# Side-chain replacements in a nanobody against a hemerythrin-like domain

A helical surface that mixes charged and nonpolar side chains poses a double problem: a binder must cover the greasy parts closely without stranding the charges beside them. The target here, a hemerythrin-like domain-containing protein from Paracoccaceae, presented such a surface to a nanobody (VHH). All structures were computed, and whether a replacement strengthened, weakened or maintained binding was likewise judged by calculation, not measurement.

Target sequence: MSTLSNTPLTELTVDYGTRPTMPAMPEATDVDRRTGRRLAAIHRMHLNDVGRIGIVLDQIEAGEASGKDLSEALTNAEFAQNVRQFGSLCGRECKVLNMHHDAEEYMLFPELATKGNDALRAVVARLVEEHKVVHELLVRLERAAMALMFEVDAQKFNAARAVFRQLETVVHSHFGYEETQLEEAIGVFKVGV

Starting nanobody: DVQLVESGGGLVQPGGSLRLSCAASESYFKGYMVAWYRQGPGEQRELVAVISGRGITYYADSVKGRFTISRDNAKNMVYLLMSNLRPEDTAVYYCNRVNSGPWGQGTQVTVSS

Modelled complex:
Amino acid sequence: MSTLSNTPLTELTVDYGTRPTMPAMPEATDVDRRTGRRLAAIHRMHLNDVGRIGIVLDQIEAGEASGKDLSEALTNAEFAQNVRQFGSLCGRECKVLNMHHDAEEYMLFPELATKGNDALRAVVARLVEEHKVVHELLVRLERAAMALMFEVDAQKFNAARAVFRQLETVVHSHFGYEETQLEEAIGVFKVGV
Amino acid sequence: DVQLVESGGGLVQPGGSLRLSCAASESYFKGYMVAWYRQGPGEQRELVAVISGRGITYYADSVKGRFTISRDNAKNMVYLLMSNLRPEDTAVYYCNRVNSGPWGQGTQVTVSS
Repeated sequence: MSTLSNTPLTELTVDYGTRPTMPAMPEATDVDRRTGRRLAAIHRMHLNDVGRIGIVLDQIEAGEASGKDLSEALTNAEFAQNVRQFGSLCGRECKVLNMHHDAEEYMLFPELATKGNDALRAVVARLVEEHKVVHELLVRLERAAMALMFEVDAQKFNAARAVFRQLETVVHSHFGYEETQLEEAIGVFKVGV
Repeated sequence: DVQLVESGGGLVQPGGSLRLSCAASESYFKGYMVAWYRQGPGEQRELVAVISGRGITYYADSVKGRFTISRDNAKNMVYLLMSNLRPEDTAVYYCNRVNSGPWGQGTQVTVSS
């Protein structure tokens, strides 16, 4: 059980200012950098998948803007369908993202830590810590989505939305950090992505 | 053409226990959020318990603490362990992926003294 389970939502974040960095690797070739950029392509796919959750949330919010209050909108059959779609997407996309992080911790990160230097090991260690924050946010998102399936109300919807927006922010920052710091090392050390 | 088969229902006394099973063809449940529902006489189908692909669970207030949903992804099975059963738990119980269309025949649970 994570010690993060009691952390307030707004404090479930990444510490940009203290992130270790990987110095440039002068031996990296253009082919090496291109190989390492495969990670960014994988991350774009995950961000697109997570983004589908945001689209459903926007559709629910747009129903509010059409003159229905949130309570009335959430009991409407059309919006009940959208809430169920939100729950289904959260279940699938949270699992896929967690599997991506598990694969990194099982395969990519150990190989980089073994082949790399102290700077790379420091980056990898920070990425593992950031995965813990993402994992907690995914747990909260799934629980918030499940709660909505049993009882649709405005407070539960707003709570689920807040968790999703925090997750979005944290995942974007985490992926950017990972991509920029690991690109050359992935290529130079010939590590599979 | 998914086949959904619910089983394990029956007649039990108040306070008794039953374990419902839900089998699906192929890998129908793998990676999906799956739920148990129930429908009493003359009532609408209601959500009872849900389990995510990762195993996170949530329950209706009326069954919390008494029912346990679980899954075996290798067998493509989902279960509902029901304990301390009450007459109001009498219903036909169904399983499916959340937000999915075709339903099985369900399994009848009857709780009576």

Residues are numbered sequentially along each chain, without an antibody numbering scheme. At the start, the binder's CDR2 lay against target residues including Glu142 and Met146, its framework Leu47 and Ala60 touched Phe150, and CDR1 and CDR3 added further contacts. Each trial modified the incumbent, the best design so far, and was compared with it.

## 1. S52Y

S52Y in CDR2 greatly reduced predicted binding. The binder's Ser52 had hydrogen-bonded to target Glu142, whereas the tyrosine variant had no reliable pose. Tyrosine retains a hydroxyl but carries it on a large ring, probably too far out to replace that bond.

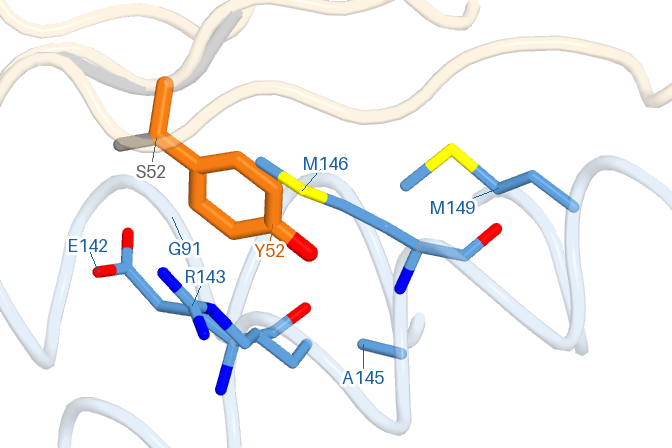
S52Y is overlaid on the earlier pose near Glu142 and Met146, with the old side chain gray, the new one orange and target residues blue. Only one of the repeated predictions is pictured each time, with dashes for its possible hydrogen bonds; some don't hold up in repeat predictions, and the text doesn't count them.

## 2. T57F + S100G

Predicted binding improved with T57F + S100G, and the pair was carried forward. In CDR2, Thr57 had only grazed target Met146, while Phe57 formed a backbone hydrogen bond to target Arg143. Position 100 in CDR3 made no lasting contact as either residue, and binder Met33 lost its packing against target Met149. The new bond may have helped, but neither replacement was tested alone.

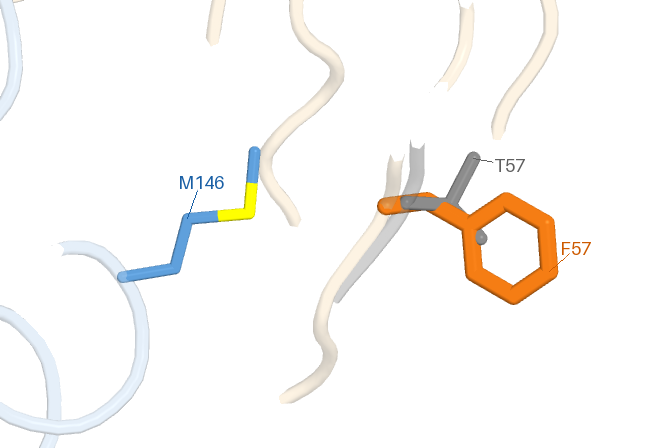
T57F is shown beside target Met146.

## 3. S52A + Y58W

S52A + Y58W, both in CDR2, sharply reduced predicted binding. Alanine removed the hydroxyl that had engaged target Glu142, and tryptophan enlarged a ring that had rested on target Met146, Ala147 and Phe150. The variant could not be placed with confidence, and either change might have been responsible.

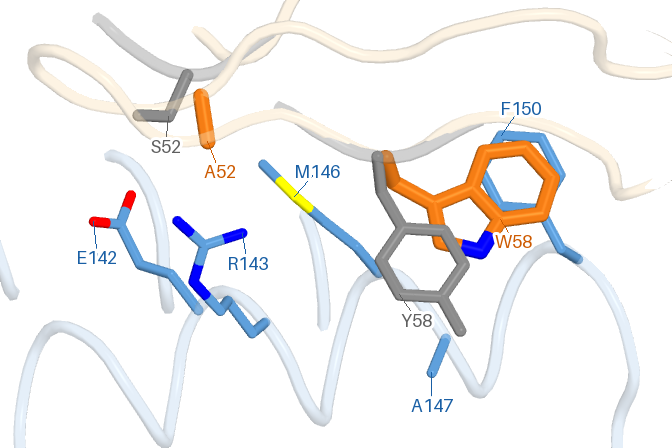
S52A + Y58W is overlaid on the earlier pose near target Glu142, Met146 and Phe150.

## 4. R54M

R54M in CDR2 improved predicted binding and became part of the incumbent. Arg54 had formed a salt bridge with target Glu142 and a hydrogen bond with His135, while packing on Lys95 and Asn98. Met54 gave up the polar bonds but packed against Cys94, Lys95, Asn98, Leu138, Val139 and Glu142. The adjacent binder Gly53 also gained a backbone hydrogen bond to target Lys95. A flexible, uncharged chain apparently suited this partly hydrophobic site better than a positive charge beside a lysine.

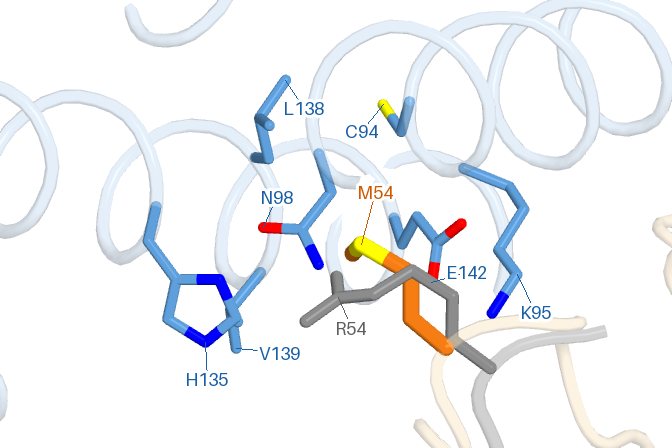
R54M is shown among target Cys94, Lys95, His135, Leu138, Val139 and Glu142.

## 5. I51L

With I51L in CDR2, predicted binding was reduced. Both isomers only brushed target Met146, so the contacts did not explain the loss. The shifted branch point may have altered packing within the nanobody.

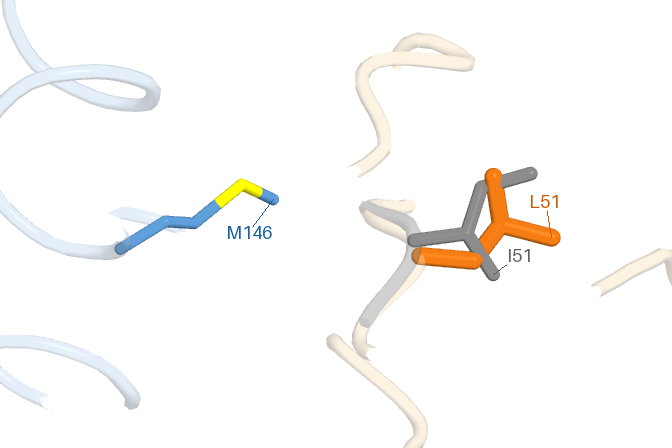
I51L is shown near target Met146.

## 6. G31S + S52Y

G31S + S52Y caused a large reduction in predicted binding. Gly31 in CDR1 had lightly touched target Gly91, Arg92 and Lys95, and Ser52 had bonded to Glu142. No dependable pose emerged for the variant. S52Y alone had behaved the same way, so the effect of Ser31 remained unknown.

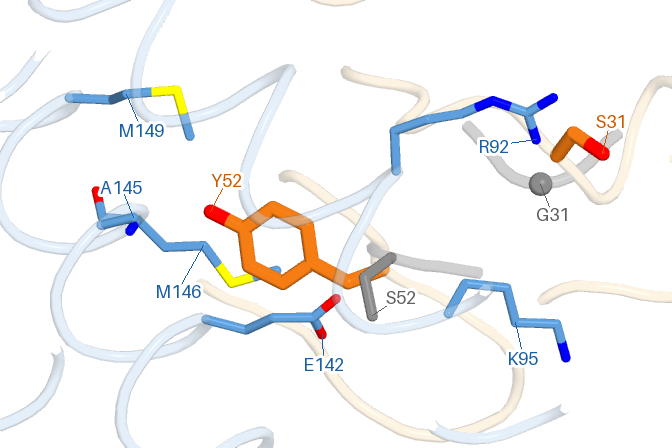
G31S + S52Y is overlaid on the earlier pose near target Arg92, Lys95 and Glu142.

## 7. S52A

On its own, S52A greatly reduced predicted binding. It left no trustworthy pose, although it merely removed the hydroxyl that bonded to target Glu142. Crowding could hardly explain a loss with a smaller residue, which suggested that the hydrogen bond itself mattered.

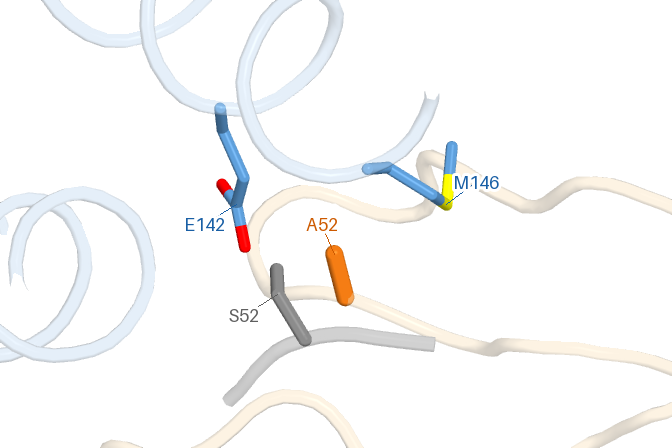
S52A is shown with target Glu142 and Met146.

## 8. Y58T

Predicted binding was essentially unchanged by Y58T, and the incumbent kept Tyr58. Threonine still packed against target Met146 and Phe150 but no longer reached Ala147, and binder Met33 lost contact with target Gly87. An aromatic ring was evidently dispensable in this background.

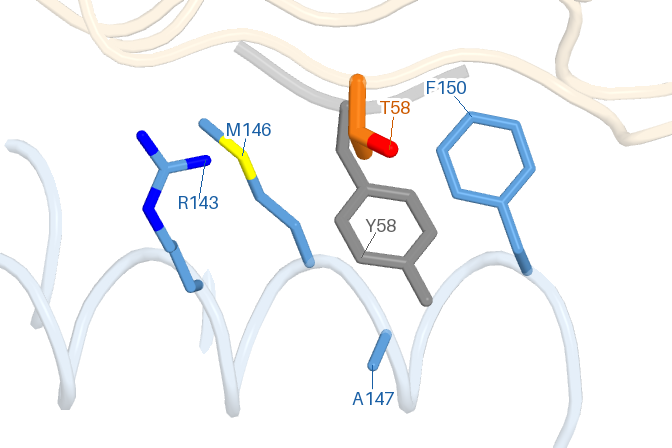
Y58T is shown against target Met146, Ala147 and Phe150.

## 9. Y58W

Y58W alone reduced predicted binding severely. Tyrosine had lain on target Met146, Ala147 and Phe150, but the tryptophan variant had no credible pose. The wider indole may not have fitted against the helix. Each replacement from trial 3 had now proved harmful separately.

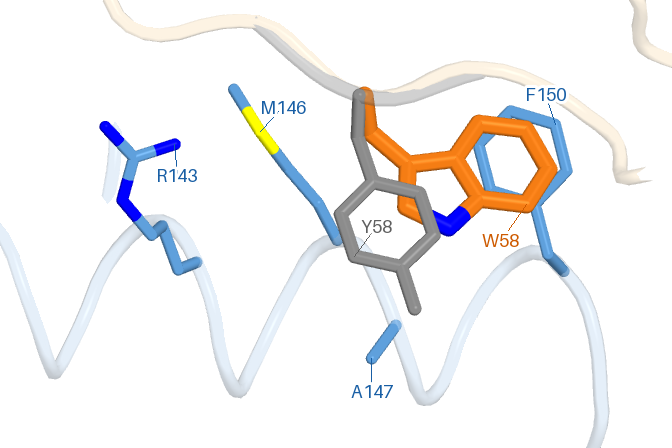
Y58W is overlaid on the earlier pose near target Arg143, Met146, Ala147 and Phe150.

## 10. F29L + Y32R + I56V + G101T

F29L + Y32R + I56V + G101T improved predicted binding, and all four were retained. In CDR2, the shorter Val56 kept the packing of Ile56 against target Val139, Arg143 and Met146 and added Glu142. In CDR1, Tyr32 had packed on target Arg92, whereas Arg32 put a like charge near it, normally a liability. Positions 29 in CDR1 and 101 in CDR3 had no persistent target contact before or after. A closer fit at 56 was plausible, but the gain could be credited only to the set.

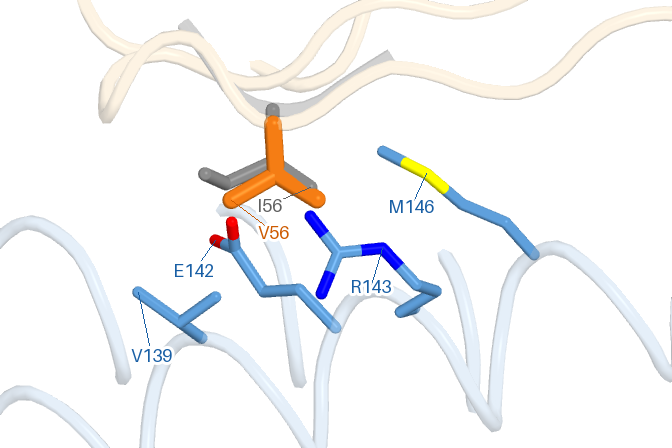
I56V is shown against target Val139, Glu142, Arg143 and Met146.

## 11. M33W + S52K + V56W + Y59F

Predicted binding fell steeply with M33W + S52K + V56W + Y59F, and no pose was well defined. Met33 in CDR1 had packed on target Gly87, Gly91, Glu142 and Met146. In CDR2, Ser52 had bonded to Glu142, Val56 had covered the neighboring helix surface, and Tyr59 had skimmed Phe150. Lysine could in principle pair with glutamate, but it and the two tryptophans probably overfilled the interface. Their individual effects were unresolved.

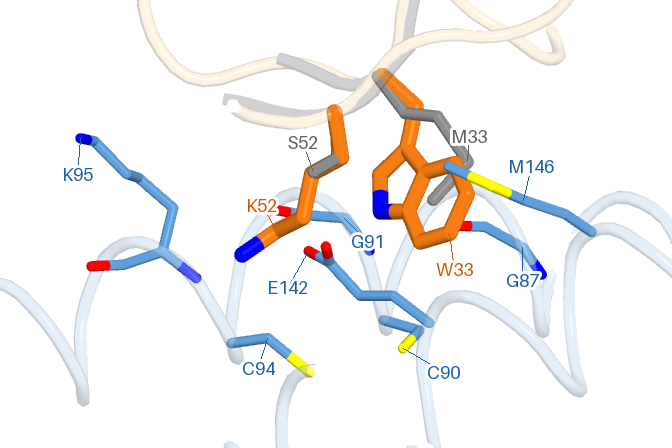
M33W and S52K are overlaid on the earlier pose near target Gly87, Gly91, Glu142 and Met146.

## 12. G53K

G53K in CDR2 greatly reduced predicted binding. The backbone hydrogen bond from Gly53 to target Lys95 gave way to packing against that residue, and a new hydrogen bond between binder Asn99 and target Arg84 did not compensate. A long, positive side chain was probably unwelcome beside another lysine.

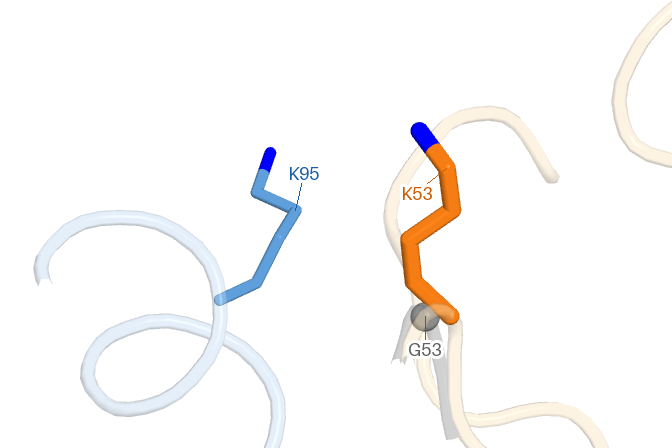
G53K is shown next to target Lys95.

## 13. R32N + M54R

A large reduction in predicted binding followed R32N + M54R. Asn32 removed the like charge near target Arg92 but made no stable contact. Arg54 regained the salt bridge to target Glu142, yet of methionine's packing it kept only Asn98, and the bond from binder Gly53 to target Lys95 disappeared. This agreed with trial 4, although Asn32 may also have contributed.

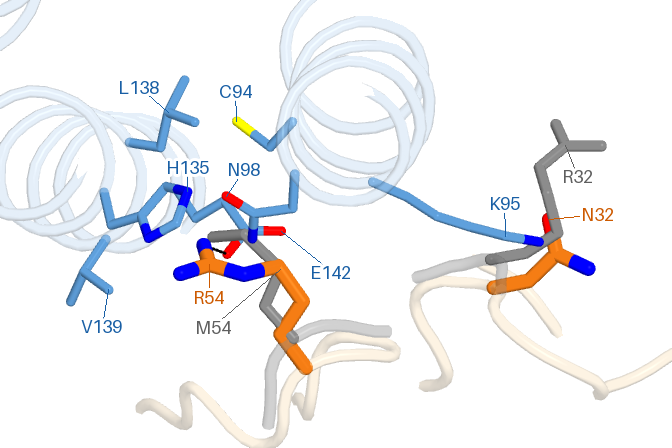
R32N + M54R is shown with target Cys94, Lys95, Asn98, Leu138 and Glu142.

## 14. G53S

G53S left predicted binding about the same, and Gly53 stayed in the incumbent. Like lysine, serine packed against target Lys95 and lost the backbone hydrogen bond. That bond therefore seemed expendable, and lysine's size or charge was the likelier cause of the loss in trial 12.

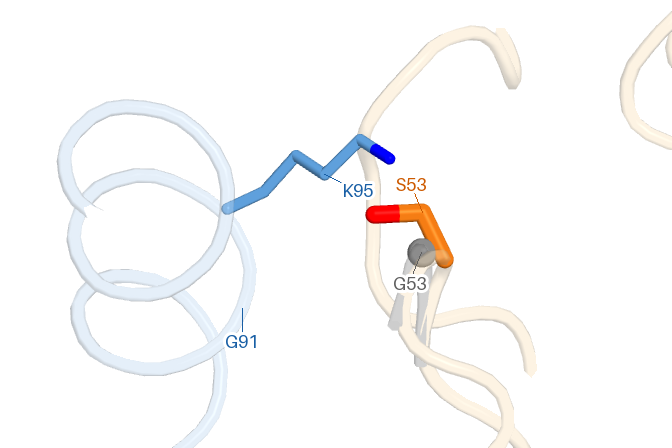
G53S is shown near target Gly91 and Lys95.

## 15. Y58V

Y58V strongly reduced predicted binding. Valine touched the same target residues as tyrosine now did: Arg143, Met146, Ala147 and Phe150. Elsewhere, binder Ser52 gained packing on Glu142 and Met146, but binder Met33, Gly53 and Val98 lost contacts with target Gly91, Lys95 and Ser88, respectively, suggesting a shifted pose. Local contacts did not explain why the similarly sized threonine had been tolerated; its hydroxyl or the earlier background may have mattered.

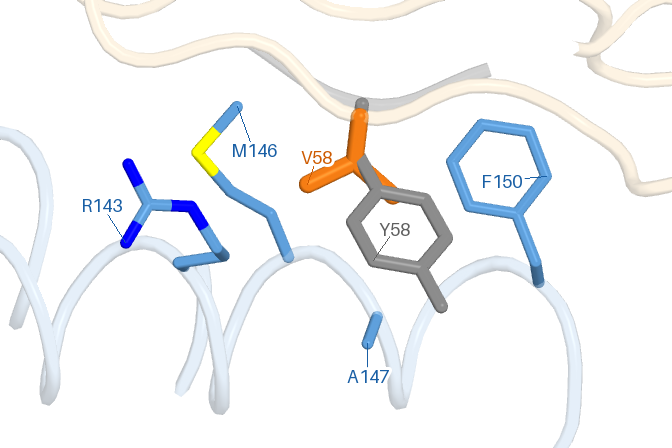
Y58V is shown against target Arg143, Met146, Ala147 and Phe150.

## 16. M54R + V56I

Restoring two starting residues with M54R + V56I greatly reduced predicted binding. Arg54 packed only against target Asn98 and formed no salt bridge, while Ile56 kept Val139 and Met146 but lost Glu142 and Arg143. The hydrogen bonds from binder Ser52 to Glu142 and Gly53 to Lys95 also vanished. CDR2 appeared to have loosened as a whole, and the two replacements could not be separated.

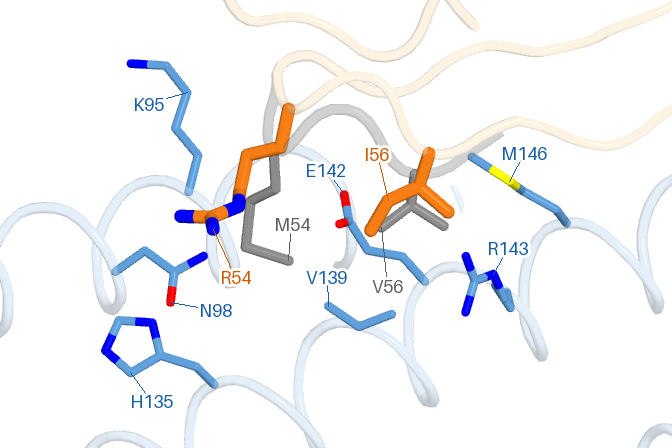
M54R + V56I is shown with target Lys95, Asn98, Val139, Glu142 and Met146.

## 17. V50A + M54N

Predicted binding was much reduced by V50A + M54N in CDR2. Ala50 retained target Phe150 but lost valine's packing on Met146 and Met149. Asn54 hydrogen-bonded to target Glu142 and the Gly91 backbone and still touched Cys94 and Lys95, but no longer packed on Asn98, Leu138 or Val139. Among other shifts, binder Phe57 regained a backbone bond to target Arg143, while binder Met33 lost Gly91 and Glu142. The added polar bonds apparently could not offset the lost nonpolar packing.

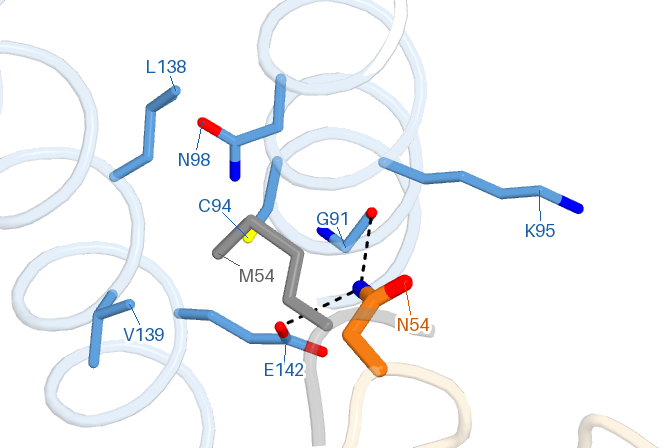
M54N is shown among target Gly91, Cys94, Lys95, Leu138, Val139 and Glu142.

## The final design and the preferences of the site

The best design was the incumbent from trial 10, carrying F29L + Y32R + R54M + I56V + T57F + S100G + G101T. Its predicted binding was greatly improved over the start, and its interface was modelled with confidence.

Final nanobody: DVQLVESGGGLVQPGGSLRLSCAASESYLKGRMVAWYRQGPGEQRELVAVISGMGVFYYADSVKGRFTISRDNAKNMVYLLMSNLRPEDTAVYYCNRVNGTPWGQGTQVTVSS

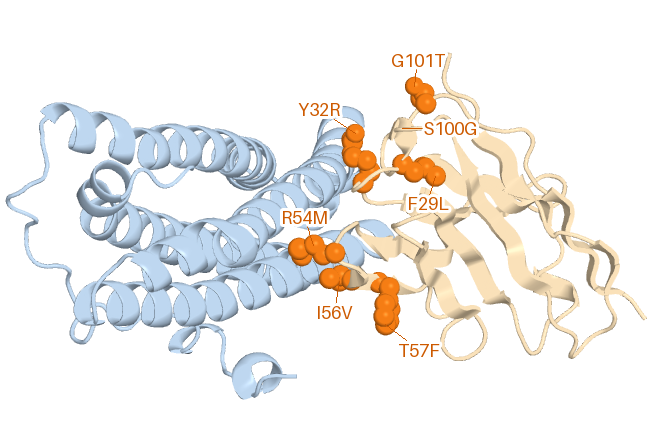
The final complex is shown with the target pale blue, the binder pale orange and side chains that differ from the start as orange spheres.

The predictions favored an interface carried mainly by CDR2, with serine at binder position 52 bonding to target Glu142 and methionine at 54 covering Cys94, Leu138 and Val139. They favored glycine or serine at 53 beside target Lys95, and isoleucine over leucine at 51. Tyrosine suited position 58 against target Met146 and Phe150, with threonine tolerated in an earlier background. Val50 and Val56 supplied compact nonpolar packing around Met146, though neither was tested alone. Binder Met33, Leu47, Ala60, Val98 and Asn99 completed the contact surface.

The predictions disfavored alanine or tyrosine at 52, lysine at 53, arginine at 54, and tryptophan or valine at 58. Overall, they favored keeping the small hydroxyl directed at Glu142 and surrounding it with close, uncharged packing, even at the cost of a salt bridge.